The target is a pyrrolidone-carboxylate peptidase from Bacillota: MKILVTGFTPFGGEQINPSWEAVRRLPNRIGRAELIKHEIPTEFDASGAALHKLLTELRPDAVLCVGQYGGANCIRVERVAINLRDARIADNAGKQPTDEPVVAGGPDAYFATIPTREIVDALREQGIPAQLSYSAGTFVCNDLLYCALHESERSNPAPRCGFVHVPYLPEQTKDGNAPSMGLEMMVKALHIAVEAIAEEEKR

The starting binder is a 117-residue nanobody: QLQLVESGGGLVQAGGSLRLSCTASGSYDIIGWFRQGPGKEREFVASIESSDGSIYYVDSVKGRFTISRDNAKNTLYLQMNSLKSEDTAVYYCAAFQIRGRRAKLHWGKGTRVTVSS

Predicted structure:
């Protein structure tokens, strides 16, 4: 079983992105799953193109995309991506779409196809703060998840796709100006998520 | 097309309470509240799944806000207690109608909540 796991490049003047820092620390195998790990550019269009190339070349059974959500106090397991780009800041290439679709003519929304509830339950059972989320935002993270789900629907066999947001690392905050989570807890959270994806029965 | 009509917004002092209502013209699979504060992205607040009544809240409102519904009136409520200035936003009712892997997403026009200090 092959699972593609992605993180994002640093953005907004940061030297690191916790999503990639956590992903790159995952082992190459978790249970019956072989993990293929990649860093995705934090850019509209380029992120979707990178994911398309990876899906085409690797043909994974599942995709877990990971991104940073500033201000989050827990792991957020995303239930849905919406067909909207509405960026409050520019991405790393200077793009700032507003009120534009991710895919022209595409459906309003896609629901994630990884076991989102089971992942949250497993995380909470291990003492990791986690919740379901119904808004991945309208920046590059939501854009990537929408692209993954849109392409998955058009694939045979269809890879299962989902997205997890992680908080800031403590070194990205000052004097508690935002919630944070330690890197080891993030890595443990992603390990549990991948286990749940790998153990899910396809029917 | 499913229509969602919100009401109950207004001006309230910090620490106060408001109750928002949203009447739906038809069926849905998930219904809830989103909000958009000044200069911010639209964010999820709370939802109810139609099938089993499961309720979800964003952490910033847990313990202060209560989502509920009256199925006979096809009306969703958001009881907002202990309001803070950061709760100032336009509150939108939203509903998902799920078919397979896709969903249609319906928005109301929104109702404004202003929390003064």
């Amino acid at each position: 079983m092959k699972i593609l796991v992605t993180g994002f490049t640093p953005f907004g003047g940061e030297q690191i992105n916790p999503s990639w820092e956590a992903v790159r620390r995952l082992p190459n195998r978790i249970g019956r799953a072989e993990l293929i790990k990649h860093e995705i550019p934090t850019e509209f269009d380029a992120s979707g193109a990178a994911l398309h190339k990876l899906l085409t070349e690797l043909r994974p059974d599942a995709v877990l995309c990971v991104g940073q959500y500033g201000g989050a106090n827990c792991i957020r397991v995303e239930r849905v991506a919406i067909n909207l780009r509405d960026a409050r800041i520019a991405d790393n290439a200077g793009k700032q779409p507003t009120d534009e679709p991710v895919v022209a003519g595409g459906p309003d929304a896609y629901f994630a196809t990884i076991p989102t509830r089971e992942i949250v339950d497993a995380l909470r059972e291990q003492g990791i703060p986690a919740q379901l989320s119904y808004s991945a935002g309208t920046f590059v993270c939501n854009d990537l998840l929408y692209c993954a789900l849109h392409e998955s629907e058009r694939s045979n066999p269809a890879p299962r796709c989902g997205f997890v947001h992680v908080p800031y690392l403590p070194e990205q905050t000052k004097d508690g100006n935002a919630p944070s989570m330690g890197l080891e807890m993030m890595v443990k959270a992603l390990h549990i998520a991948v286990e749940a994806i790998a153990e899910e029965e396809k029917r | 097309q499913l229509q969602l009509v919100e009401s109950g917004g207004g001006l309230v002092q910090a620490g106060g309470s408001l109750r928002l209502s949203c009447t739906a013209s038809g069926s849905y699979d998930i219904i809830g509240w989103f909000r958009q504060g000044p200069g911010k992205e639209r964010e999820f607040v709370a939802s109810i799944e139609s099938s089993d009544g499961s309720i979800y809240y964003v952490d910033s409102v847990k313990g202060r806000f209560t989502i509920s519904r009256d199925n006979a009136k096809n009306t969703l409520y958001l009881q907002m207690n202990s309001l803070k200035s950061e709760d100032t936003a336009v509150y939108y009712c939203a509903a998902f109608q799920i078919r397979g892997r896709r969903a249609k997403l319906h928005w109301g026009k929104g109702t404004r909540v202003t929390v003064s200090s």

The site includes target strand residues A109, Y110 and F111, loop residues R79 and Y134, and helix residues R117 and E153. Numbering runs sequentially along each chain rather than by antibody convention. All structures and binding effects here are predicted, not measured.

## Trial 1: A103→F

Problem: Binder A103 forms a backbone hydrogen bond with target A109 and rests against target F111. Assume A103→F is introduced. Is binding predicted to drop?

Solution: Yes, sharply. No reliable pose emerges, perhaps because the ring cannot fit where the backbones meet.

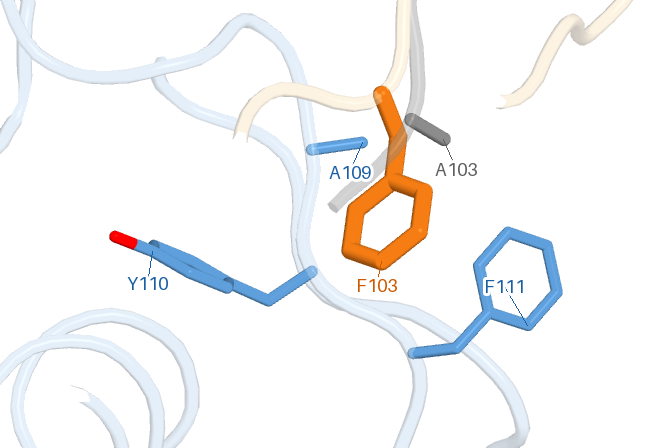
A103→F overlaid on the earlier pose, with the old side chain gray, the new one orange and target A109, Y110 and F111 blue. Each close-up shows one of several predicted models, with close polar atoms joined by dashes; the text counts only contacts that most of the models share.

## Trial 2: E49→L

Problem: Binder E49 forms salt bridges with target R79 and R117 and hydrogen-bonds to target Y134. Does E49→L make a weaker binder?

Solution: Yes, the predicted binding is far weaker, and the pose becomes uncertain. Leucine probably leaves both arginines without their countercharge.

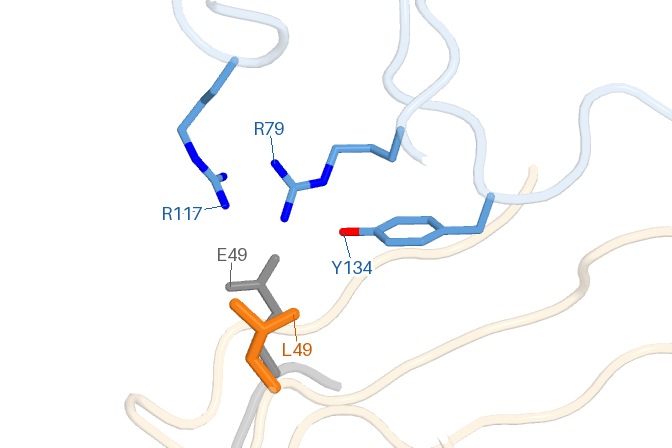
E49→L beside target R79, R117 and Y134.

## Trial 3: R102→Y

Problem: Binder R102 lies against target P107, Y110 and E153, forming a salt bridge with the last. Would R102→Y give a stronger or weaker candidate?

Solution: Much weaker, by prediction, with no dependable pose. Losing the charge pair is a plausible cause.

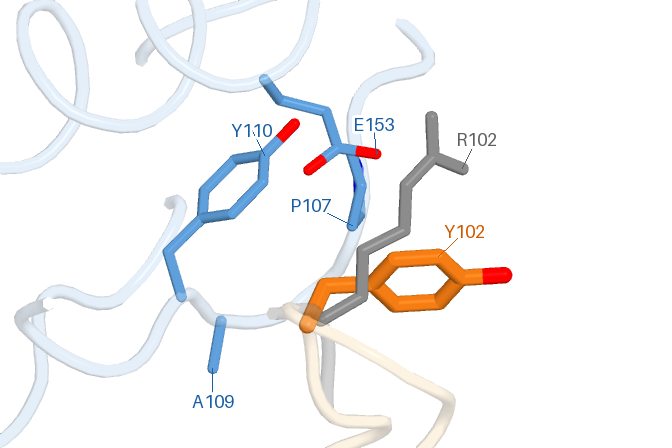
R102→Y beside target P107, Y110 and E153.

## Trial 4: F96→L

Problem: Binder F96 sits on target V80, A109 and F111. Does F96→L loosen the binder's hold?

Solution: Yes, the modelled hold is greatly reduced, and the binder cannot be placed with confidence. Leucine is hydrophobic too, but may not cover this patch as a broad ring does.

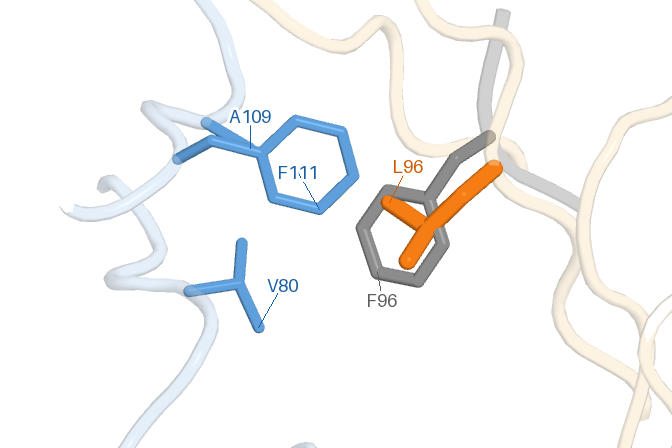
F96→L beside target V80, A109 and F111.

## Trial 5: R101→I

Problem: Binder R101 pairs backbones with target F111 and leans on target E153. Before R101→I goes on the order sheet, does it hurt binding?

Solution: No, it is predicted to help, and it joins the baseline, the best design so far. Isoleucine keeps those contacts and adds packing against target Y110 and T113. Its β-branched shape, forking next to the backbone, may suit both this surface and the strand-like pairing.

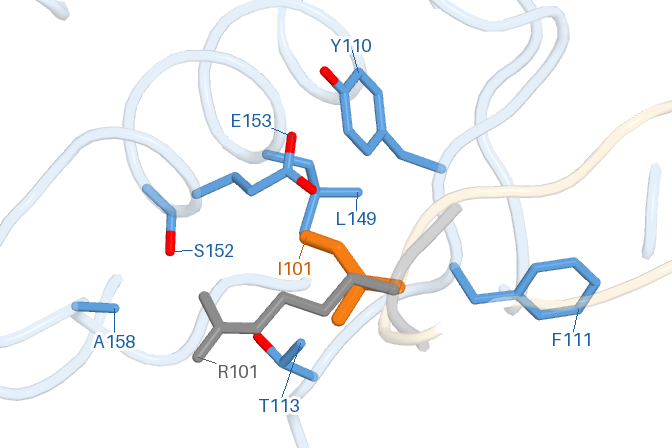
R101→I beside target Y110, F111, T113 and E153.

## Trial 6: K104→S

Problem: Binder K104 only grazes target D108. Suppose K104→S is made. Does predicted binding fall?

Solution: No, it stays about level, and the baseline keeps lysine. Serine's contact is just as faint, suggesting this side chain contributes little.

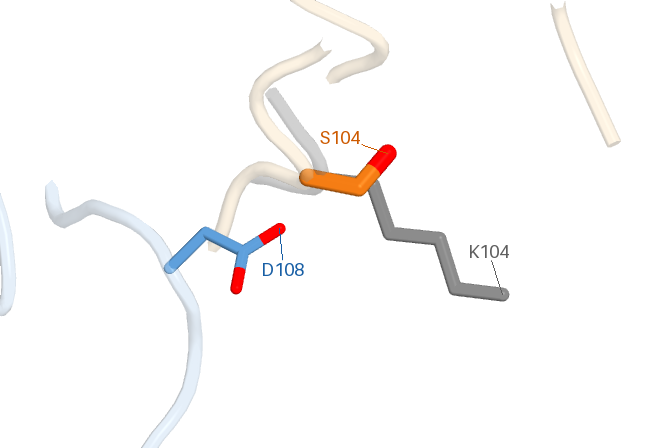
K104→S beside target D108.

## Trial 7: I98→L

Problem: Binder I98 presses against target F111. Might I98→L weaken the binder?

Solution: Yes, severely in the prediction, which finds no trustworthy pose. The two residues are isomers, so shape probably matters here.

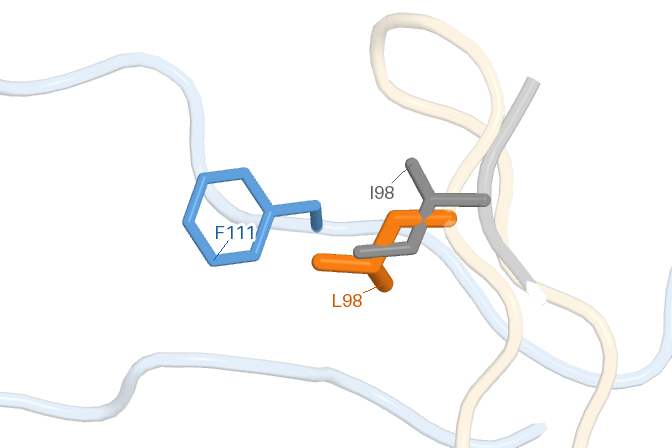
I98→L beside target F111.

## Trial 8: F96→P

Problem: Binder F96 covers target V80, A109 and F111. Is the F96→P variant a stronger or weaker candidate?

Solution: It is expected to be far weaker, and its placement is unclear. Like leucine, proline presumably cannot replace the aromatic surface, and it may also distort the backbone.

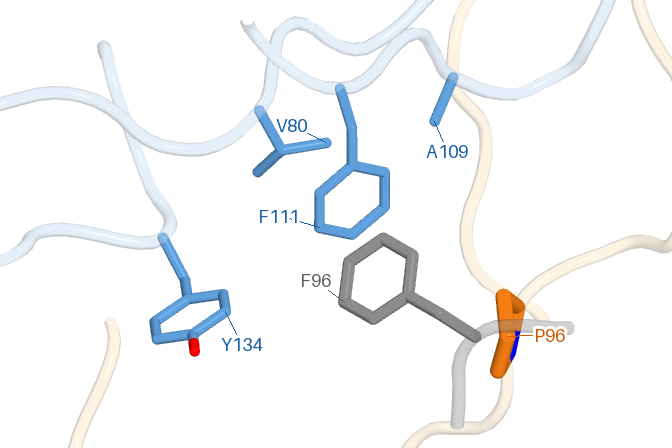
F96→P overlaid on the earlier pose, beside target V80, A109, F111 and Y134.

## Trial 9: E49→F

Problem: In the baseline, binder E49 pairs with target R79 and R117. Does E49→F reduce the hold?

Solution: Yes, the computed hold is reduced. The ring merely brushes those arginines and target Y134. Binder I30 and Y56 also lose their packing on Y134, as does binder F96 on target A109. As with leucine, the missing negative charge is the likely cause.

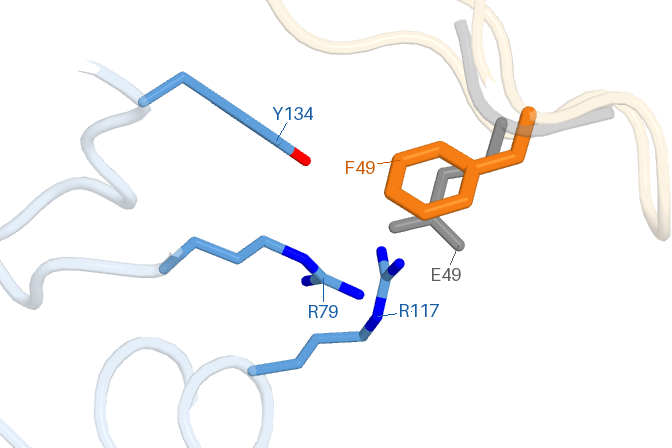
E49→F beside target R79, R117 and Y134.

## Trial 10: S47→R

Problem: Binder S47 hardly reaches target Y134. Would binding suffer with S47→R?

Solution: Yes, it is predicted to suffer badly. Arginine packs against and hydrogen-bonds to Y134, but sits close to target R117, while binder Y56 loses its packing on target L132 and Y134. Charge repulsion and crowding probably outweigh the new contacts.

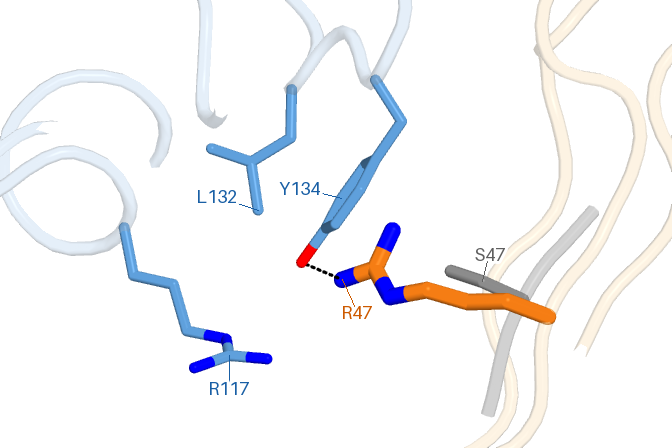
S47→R beside target R117, L132 and Y134.

## Trial 11: A103→V

Problem: Binder A103 touches target F111 and pairs backbones with target A109. Assume A103→V is introduced. Is binding expected to drop?

Solution: Yes, steeply. Valine keeps those contacts and adds packing on target A109 and Y110, but binder I30 comes off target Y134, and binder F96 off A109. Together with the phenylalanine result, this suggests that extra bulk here unseats other parts of the interface.

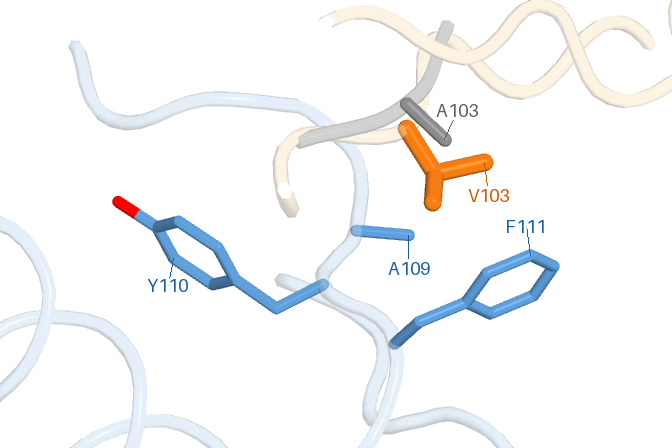
A103→V beside target A109, Y110 and F111.

## Trial 12: I101→V

Problem: Binder I101 meets target Y110, T113 and E153 and bonds to the backbone of target F111. Does I101→V make a weaker binder?

Solution: Not weaker, just about equivalent in the prediction, so isoleucine stays. Valine preserves all these contacts, plausibly because it is also β-branched.

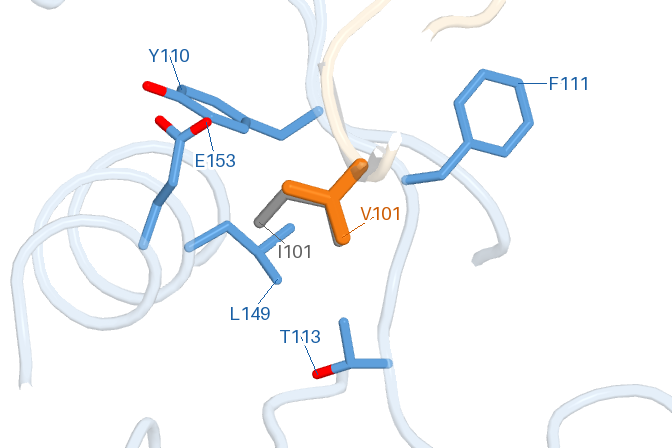
I101→V beside target Y110, F111, T113 and E153.

## Trial 13: I30→F

Problem: Binder I30 contacts target F111 and Y134. Would I30→F strengthen or weaken the candidate?

Solution: It is predicted to weaken it greatly. Phenylalanine keeps Y134 but loses F111, so the compact isoleucine seems better shaped to meet both rings.

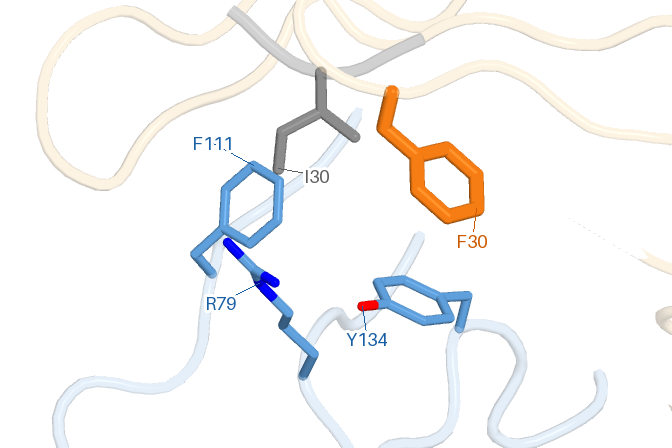
I30→F beside target R79, F111 and Y134.

## Trial 14: S50→A

Problem: Binder S50 makes no consistent contact with the target. Does S50→A reduce the hold?

Solution: No, the modelled hold becomes firmer, and the mutation joins R101→I in the baseline. Alanine has no lasting contact either. Elsewhere, binder F44 gains a backbone hydrogen bond with target S135, while binder Y56 stops packing on target Y134. The effect may be indirect, as the contacts do not clearly explain it.

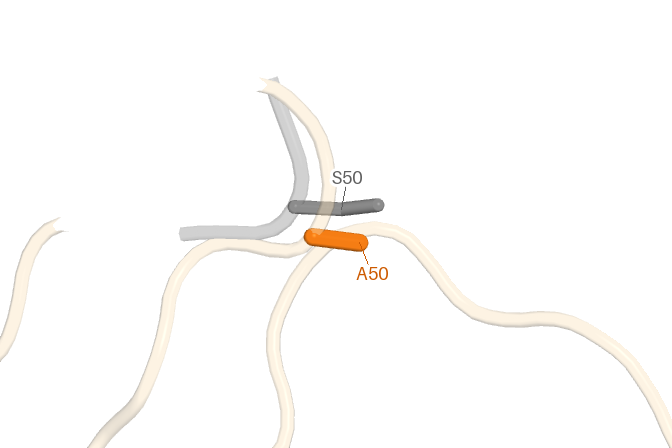
S50→A, with no target residue near enough to draw.

## Trial 15: D52→R

Problem: Binder D52 lightly touches target R117. Before D52→R is ordered, is there a cost to binding?

Solution: Yes, predicted binding suffers. Binder E49 and Y56 regain contacts with target Y134, and binder D59 with target N73, but binder F44 loses its bond to target S135. The new arginine lies near R117, making repulsion a likely cause.

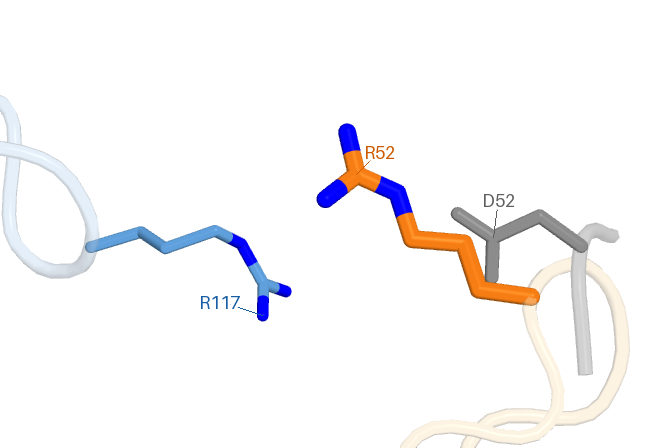
D52→R beside target R117.

## Trial 16: I101→L

Problem: Binder I101 rests on target Y110, T113 and E153, with its backbone bonded to target F111. Suppose I101→L is made. Is binding predicted to drop?

Solution: Yes, by a lot. Leucine loses Y110 while keeping the rest. Binder F34 and F44 lose contacts with target Y134 and S135 respectively, though binder E49, Y56 and D59 gain some. Since valine is tolerated, β-branching appears to matter beyond hydrophobicity alone.

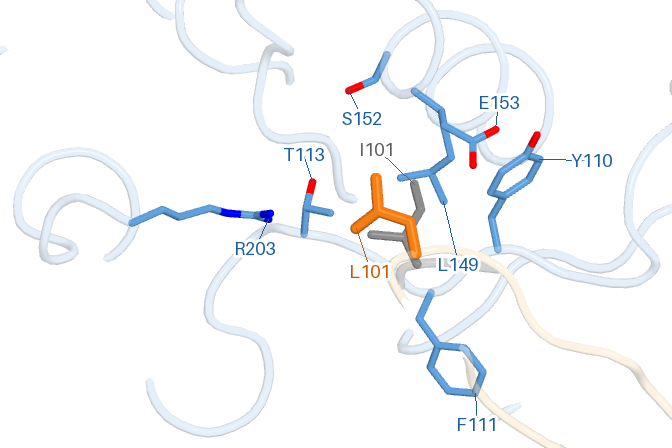
I101→L beside target Y110, F111, T113 and E153.

## What this target wants

The best design carries R101→I and S50→A and is predicted to bind far better than the start: QLQLVESGGGLVQAGGSLRLSCTASGSYDIIGWFRQGPGKEREFVASIEASDGSIYYVDSVKGRFTISRDNAKNTLYLQMNSLKSEDTAVYYCAAFQIRGIRAKLHWGKGTRVTVSS

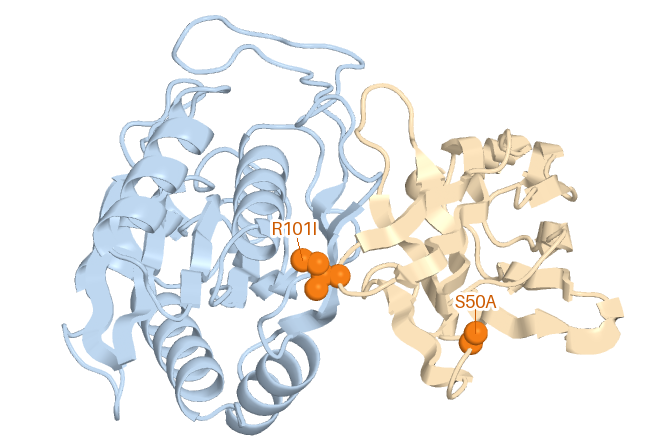
The final complex, with the target pale blue, the binder pale orange and the R101→I and S50→A side chains as orange spheres.

The predictions favor a binder that pairs its backbone with target F111 and A109, using a β-branched hydrophobic residue at position 101 and a small alanine at 103. Around target F111, they favor an aromatic ring at binder 96 and isoleucines at 30 and 98.

They also favor complementary charges: binder E49 facing target R79 and R117, and binder R102 facing target E153. Alanine is preferred to serine at binder 50, while 104 accepts lysine or serine.

The binder changes predicted to hurt are removing those salt bridges, adding positive charge at 47 or 52 near target R117, enlarging 30 or 103, placing proline at 96, and treating leucine as a safe substitute at 96, 98 or 101.